# Design review: a minibinder for a Bacteroidota sigma-70 factor

The target was an RNA polymerase sigma-70 factor from Bacteroidota, or possibly one domain of it. Its site was largely helical, with hydrophobic side chains lying among charged ones.

Target sequence: MNIHTENIIADIRRGNKQAFKKLFDDYYPILCVFASHYIEDKEVCKDIAQDVLLAYWERKEDFDNILKVKSFLYTVTRNKCLNHLKHEQLDIPNFSGQEEFDSGFEAAIIEQETFHMVRKAVEELPNQMRNIILYSMKGLKNHEIADKLQISEGTVHTLKKFAYRKLRESLKGINYTLLLFLCK

Starting binder, 92 residues: MDLSFEEKVKAGSKVLAIVIKANAEGLEELAPELAFLILFLPPKQFKKALKEFKKIVKKLNTENAEEIAKALEKLIREAFKILDDDDDDDDD

Backbone model:
């Protein structure tokens, strides 16, 4: 959990490619969705997210903690998105786009970090609880979940409550420090 | 008609960001509960709660943070009661 996060940055700093792959797999989709707040073209968002993660790898020795790494990933992604919009708009005279596209930066980070924490917490649930939560997030009602998993509706109800309690505890770790750090 | 999961998270994160940026004692402690409700309230109940959350956070500039925290805490408790009672997502 926190130990793995702290160790992963140190491992990446030392050049461990497997540790970098784990972080890449976590953050690539996050940065794609984050970039989509600025850019509609999904292929451009994917290219930017990949470029940012590779830039982190090339500069891995500069980072000694996860907070600095997250700050880099979001800040550079935003900057690349804004630069992309500027280049598109250099073919359209008289556009000053940066001020118009920078609103909501903090909310977008909160959105992605909250989703990241929930995804990790759901993955750590026992298998049956995890499956119940995943179906519930897709919109299935308790009786439909019970049918899919071939368990009683009462069991779905009970396990869902236990899963919610575990997920609420995981979300108590929302990291306000990242937001305040980025405001510098 | 109902909000998608992505739409819930997007709308709710704006409220959450306001609460976190206020950096006021009492409000910060409510952020994890708001994050949970954003993710797990069914879309209909989330839509109702979001309207009330927005009304409350608008007052941060005009009322003291303690009163706003109490109002948010009450709304959060009400939302959790709805979540506990809503096994099948049925309306009466």
């Amino acid at each position: 959990m926190n130990i793995h996060t702290e160790n992963i940055i140190a491992d990446i700093r030392r050049g461990n490619k497997q540790a970098f792959k784990k972080l890449f797999d976590d953050y690539y989709p996050i940065l794609c969705v984050f970039a989509s707040h600025y850019i509609e073209d999904k292929e451009v968002c994917k290219d930017i997210a990949q470029d940012v993660l590779l830039a982190y790898w090339e500069r891995k020795e500069d980072f000694d903690n996860i907070l600095k790494v997250k700050s880099f990933l979001y800040t550079v992604t935003r900057n690349k998105c804004l630069n992309h919009l500027k280049h598109e708009q250099l073919d359209i005279p008289n556009f000053s786009g940066q001020e118009e596209f920078d609103s909501g930066f903090e909310a977008a980070i909160i959105e992605q970090e909250t989703f990241h924490m929930v995804r990790k917490a759901v993955e750590e649930l026992p298998n049956q609880m995890r499956n119940i939560i995943l179906y519930s997030m897709k919109g299935l009602k308790n009786h439909e979940i019970a049918d899919k998993l071939q368990i009683s509706e009462g069991t779905v109800h009970t396990l869902k409550k236990f899963a919610y309690r575990k997920l609420r505890e995981s979300l108590k770790g929302i990291n306000y420090t990242l937001l305040l750090f980025l405001c510098k | 008609m109902d909000l998608s999961f992505e739409e819930k998270v997007k709308a709710g994160s704006k409220v959450l960001a306001i609460v976190i940026k206020a950096n006021a004692e009492g409000l910060e402690e409510l952020a994890p509960e708001l994050a949970f409700l954003i993710l797990f309230l069914p879309p209909k109940q989330f839509k109702k709660a979001l309207k009330e959350f927005k009304k409350i956070v608008k007052k941060l500039n005009t009322e003291n943070a303690e009163e706003i925290a109490k109002a948010l805490e009450k709304l959060i408790r009400e939302a959790f009661k709805i979540l506990d009672d809503d096994d099948d997502d049925d309306d009466d």

The binder initially laid helix 1 against target Ile110, Glu111 and Phe115, and helix 2 against target Val118, Tyr164, Leu167 and Leu171. All structures and binding outcomes here were computed, and none came from an assay. Substitutions always refer to the binder, and each design was made from and compared with the template, the best design up to that point.

## Design 1

The sequence containing K10R, P32T and D88E was predicted to bind more tightly and became the template. In helix 1, binder Arg10 formed a salt bridge with target Glu111, which lysine had only grazed. In helix 2, Thr32 met target Tyr176, whereas proline had met Lys172. The binder's tail lost faint contacts at position 88. The salt bridge was a plausible source of the gain, though no substitution was tested alone.

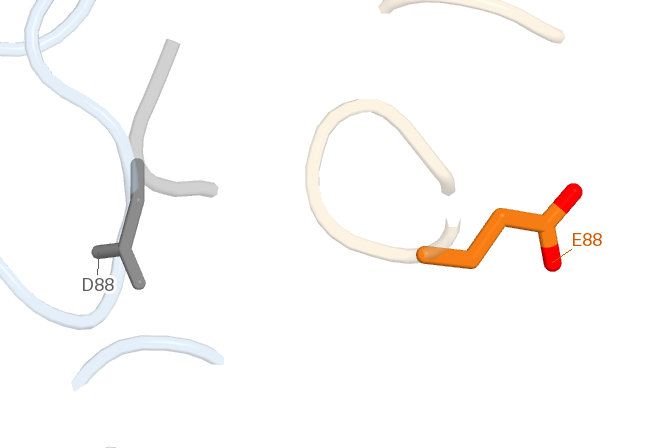
D88E, with the old binder laid onto the new pose and no target residue near enough to draw; close-ups show old side chains gray, new ones orange and target residues blue. Here and below, any dashes link polar atoms that lie close in one sampled model; only those that persist from model to model count as bonds in the text.

## Design 2

L39F and D87Y, applied to the template, yielded a far looser predicted binder. In helix 2, Phe39 pressed against target Thr114, Phe115 and Val118, where leucine had made little contact, and Tyr87 lost aspartate's hydrogen bond to the backbone of target Asn142. The pose shifted and helix 1 lost contacts, suggesting that the larger ring at 39 wedged it away.

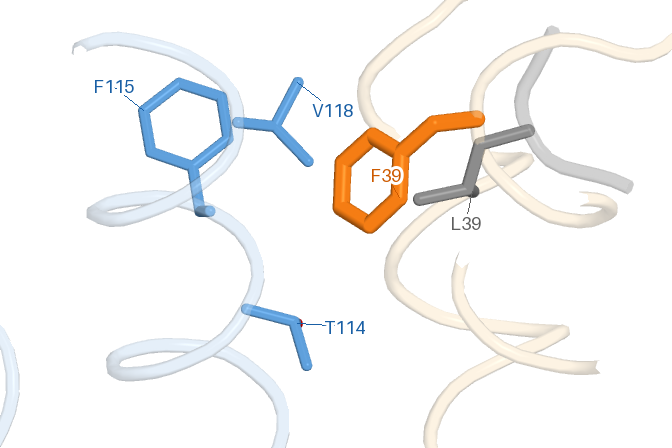
L39F beside target Thr114, Phe115 and Val118.

## Design 3

For the E6P and F80I variant, predicted affinity rose, and both substitutions were kept. Binder positions 6 and 80 retained their respective target partners, Phe115 and Arg168. Elsewhere, binder Ser13 gained a hydrogen bond to the backbone of target Glu111. Proline may have suited the start of helix 1 and an aromatic neighbour better than glutamate, but its effect could not be separated from that of F80I.

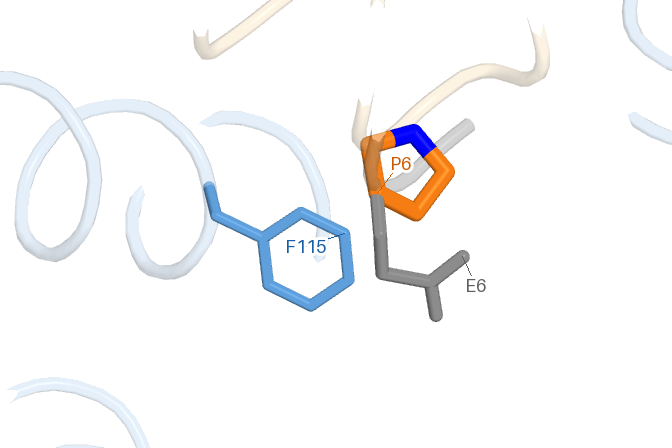
E6P beside target Phe115.

## Design 4

The sequence containing D2P, F36L, P43S and D85N bound more tightly in the prediction and became the template. Binder Phe36 had contacted target Thr114, Val118, Leu171, Ile174 and Tyr176, while Leu36 kept only Ile174. Binder positions 2 and 43 stayed off the target, 85 remained marginal, and Ala17 gained contact with target Glu106. The contacts did not readily explain the improvement.

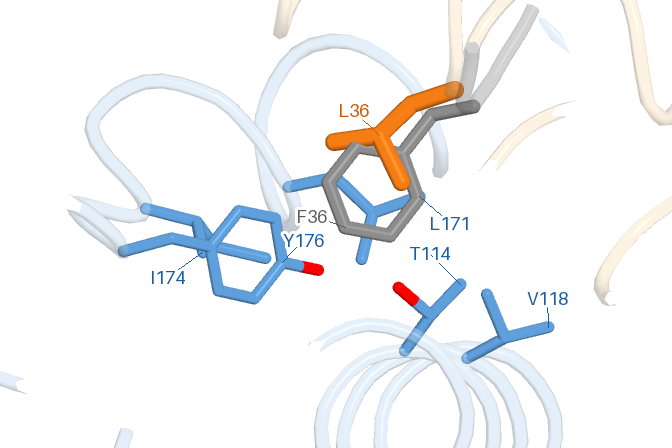
F36L among target Thr114, Val118, Leu171, Ile174 and Tyr176.

## Design 5

Applying K21L, L36I and F40H yielded a far looser predicted binder that could not be placed reliably. In the template, Lys21 touched target Glu106, Leu36 touched target Ile174, and Phe40 sat among target Val118, Tyr164, Leu167 and Leu171. Polar histidine probably suited that hydrophobic pocket poorly, although the other substitutions could have contributed.

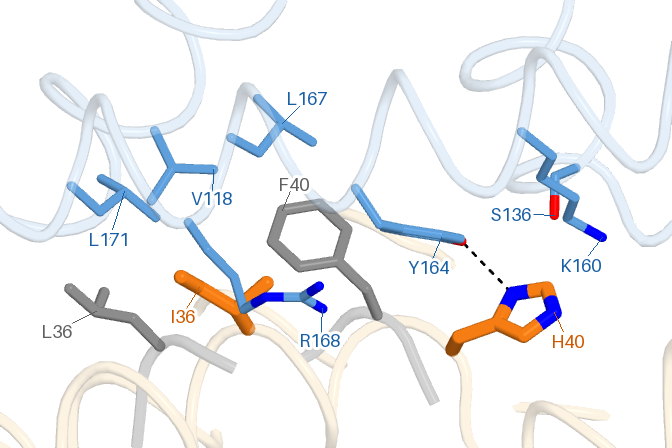
F40H and L36I near target Val118, Tyr164, Leu167 and Leu171.

## Design 6

For the F5Q, I20P and D91Q variant, computed affinity fell sharply, leaving no dependable model of the complex. Binder Phe5 had covered target Phe115, Val118 and Met137, and Ile20 had covered target Tyr176, Thr177 and Leu180. Binder Asp91 was peripheral. Hydrophobic contact probably suffered at both ends of helix 1, and proline may have broken the helix too.

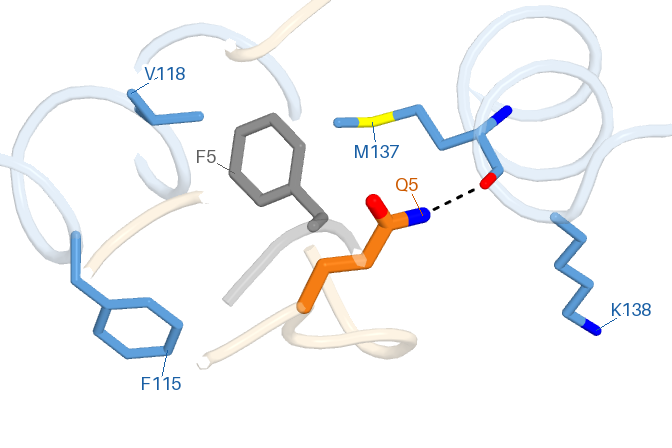
F5Q near target Phe115, Val118 and Met137.

## Design 7

The sequence containing S13M, I20T and E88T was predicted to bind much more loosely. Binder Met13 reached target Thr114 but gave up serine's hydrogen bond to the Glu111 backbone. Binder Thr20 kept target Leu180 while losing Tyr176 and Thr177, and binder Thr88 lost the template's contacts with target Lys141 and Asn142. Any of these losses could have mattered.

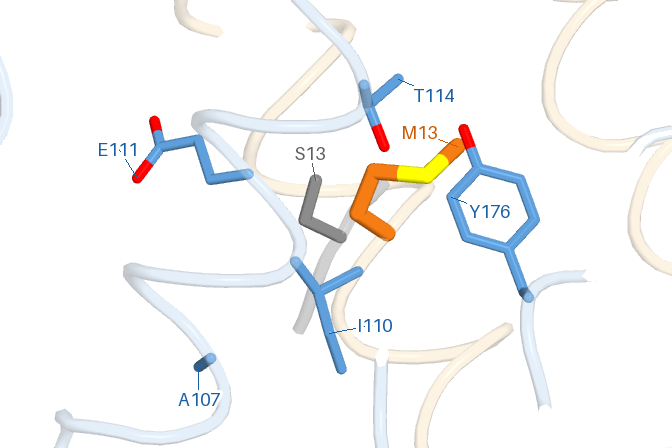
S13M near target Ile110, Glu111 and Thr114.

## Design 8

Together, R10Y, A17L, E28A and F40L yielded a much weaker predicted binder with an uncertain pose. Tyrosine could not keep the salt bridge to target Glu111, and binder Leu17 added bulk where alanine had met target Glu106 and Ala107. Binder Leu40 may have underfilled phenylalanine's pocket, whereas Glu28 had little contact to lose.

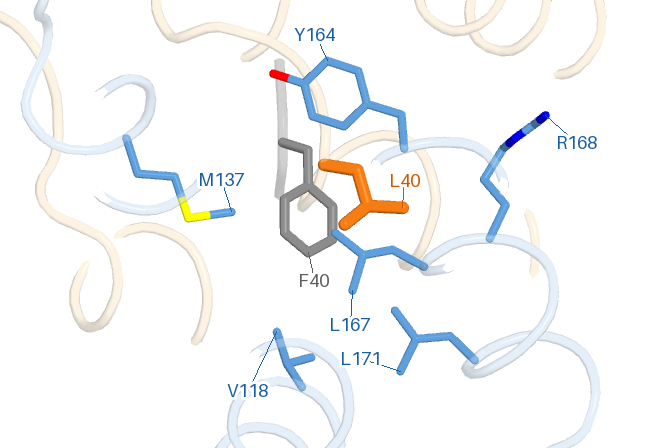
F40L near target Val118, Tyr164, Leu167 and Leu171.

## Design 9

For the V9R, F40I and D91Q variant, modelled affinity fell steeply. Binder Arg9 formed a salt bridge with target Glu111 but lost valine's contact with Thr114, and in the shifted pose binder Arg10 no longer lay against Glu111. Binder Ile40 touched target Met137 and Tyr164 but lost Val118, Leu167 and Leu171, while binder Gln91 made no lasting contact. The new charge pair apparently could not offset the disturbed packing.

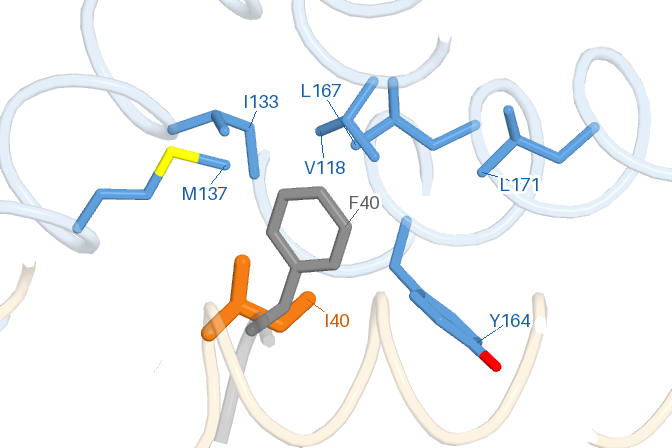
F40I among target Val118, Met137, Tyr164, Leu167 and Leu171.

## Design 10

The sequence containing R10K, K21R and L36F bound with about the same predicted tightness, so the template stayed. Binder Lys10 lost the salt bridge to target Glu111, while Arg21 gained one with target Glu106. Binder Phe36 again spread across target Thr114, Val118, Leu171 and their neighbours. Gains and losses may have cancelled, but broader contact did not guarantee improvement.

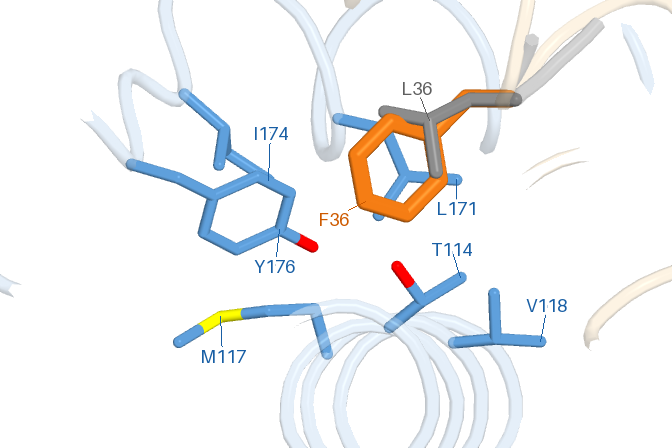
L36F among target Thr114, Met117, Val118, Leu171, Ile174 and Tyr176.

## Design 11

V9H and I20T, applied to the template, yielded a far looser predicted binder with no trustworthy placement. Binder Val9 had fitted against target Glu111, Thr114 and Phe115, where histidine may have been too large or polar. I20T also appeared in design 7, consistent with a need for hydrophobic bulk near target Tyr176, though it was not isolated in either design.

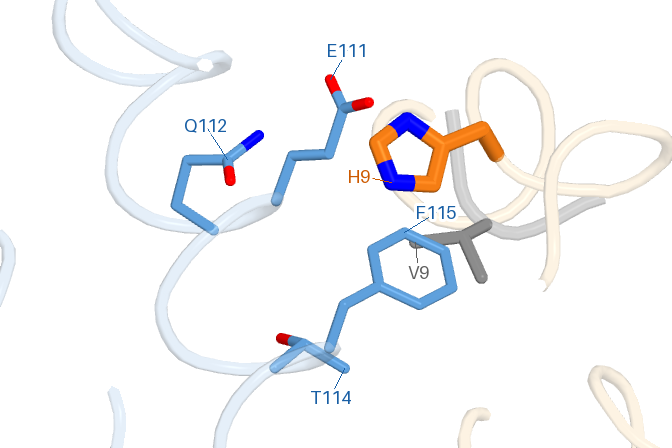
V9H near target Glu111, Thr114 and Phe115.

## Design 12

For the M1S and L27H variant, predicted affinity dropped greatly, and the pose was unresolved. Neither binder Met1 nor Leu27 had consistently touched the target, so contacts offered no explanation. Histidine might have disturbed the binder's own fold.

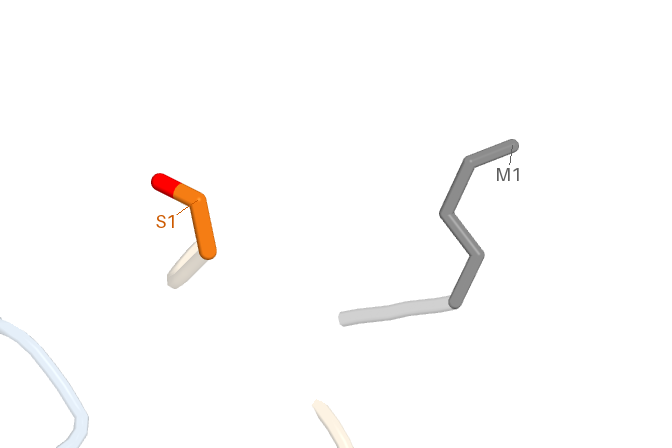
M1S, with the variant laid onto the template's pose and no target residue near enough to draw.

## Design 13

The sequence containing S13L, L83F and D87N was predicted to bind far more loosely, without a reliable pose. Leucine lacked the hydroxyl with which binder Ser13 had bonded to the target Glu111 backbone, echoing the larger side chain tried in design 7. Phe83 in binder helix 4 may also have crowded target Tyr164. Asp87 had no persistent contact in the template.

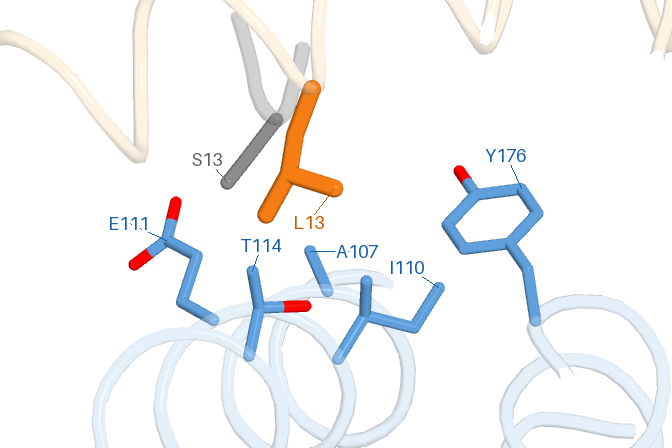
S13L near target Ile110, Glu111 and Thr114.

## Design 14

Introducing R10Y, L36R and L83H yielded a much looser predicted binder whose position was uncertain. The substitutions removed the charge paired with target Glu111, put a charge where leucine had met target Ile174, and placed a polar ring by target Tyr164. Each was a plausible chemical mismatch.

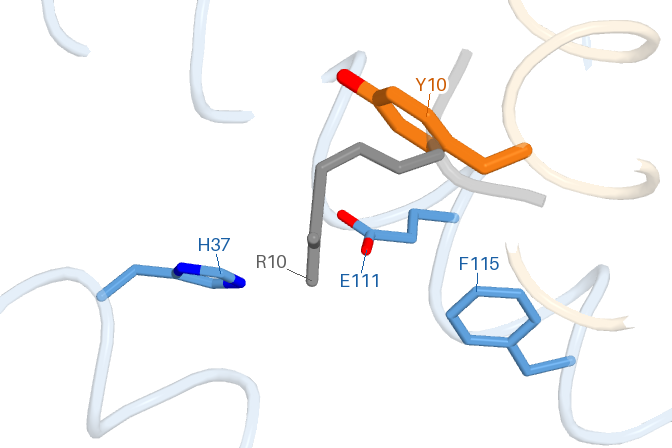
R10Y near target His37, Glu111 and Phe115.

## Design 15

For the L39I and P42G variant, computed affinity fell far below the template's, and no credible complex emerged. Binder Leu39 had only brushed target Thr114, and Pro42 lay away from the interface, so contacts explained little. A beta-branched residue in helix 2 or a more flexible loop after it may have altered the binder's shape.

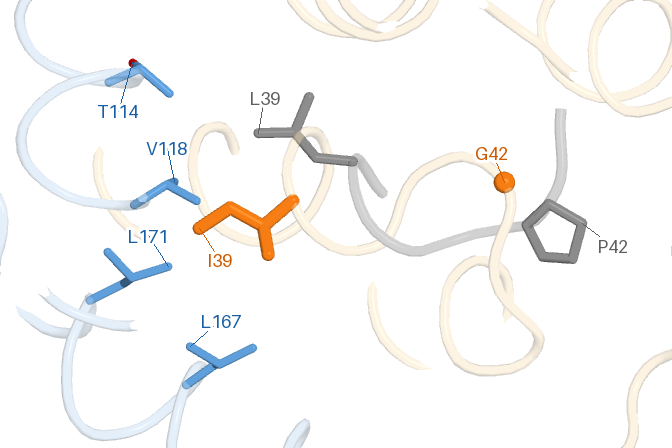
L39I and P42G, with the variant laid onto the template's pose, near target Thr114, Val118, Leu167 and Leu171.

## Design 16

The sequence containing E28A and E73R bound with essentially unchanged predicted tightness and was not carried forward. Binder Ala28, like glutamate, only skimmed target Thr177, and binder position 73 remained out of contact. This suggested that E28A was not the main problem in design 8.

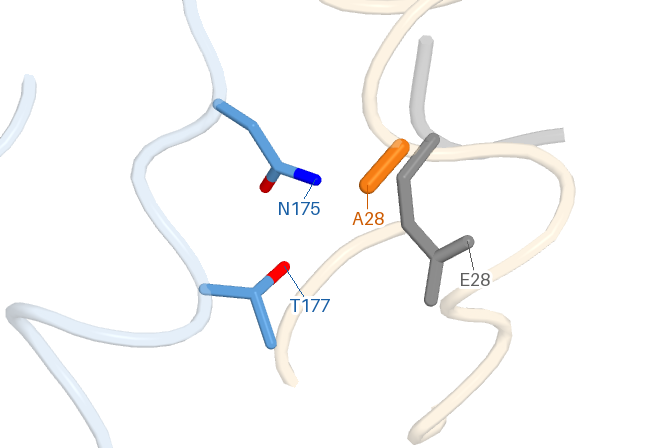
E28A beside target Asn175 and Thr177.

## The best design and what the target wants

Design 4 was the best overall, with far better predicted binding than the start. It carried D2P, E6P, K10R, P32T, F36L, P43S, F80I, D85N and D88E.

Final sequence: MPLSFPEKVRAGSKVLAIVIKANAEGLEELATELALLILFLPSKQFKKALKEFKKIVKKLNTENAEEIAKALEKLIREAIKILDNDDEDDDD

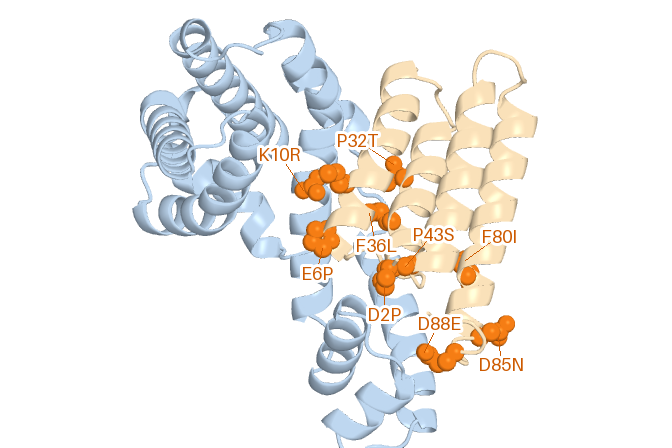
The final complex, with the target pale blue, the binder pale orange and side chains that differ from the start as orange spheres.

The predictions favored a hydrophobic interface with polar contacts at its edges, although grouped substitutions left each positional preference an inference. On binder helix 1, they favored aromatic Phe5 and compact Val9 against target Phe115, and hydrophobic Ile20 against target Tyr176 and Leu180. Target Glu111 was well served by a salt bridge from binder Arg10 and a hydrogen bond from small Ser13.

On binder helix 2, they favored Phe40 in the pocket of target Val118, Tyr164, Leu167 and Leu171, with leucine at 39 and either leucine or phenylalanine at 36. Binder Leu37 and Ile80 rested against target Arg168, and Leu83 against target Tyr164. In the binder's acidic tail, Asp86 and Glu88 hydrogen-bonded to target Asn142, and Asp86 paired with target Lys160.

The predictions disfavored designs with extra bulk at binder positions 9, 13 or 39, polar residues at the hydrophobic contacts, or any tested replacement of Phe40. Designs altering binder Leu27 or Pro42 also fared poorly, so residues away from the target could not be assumed free to change.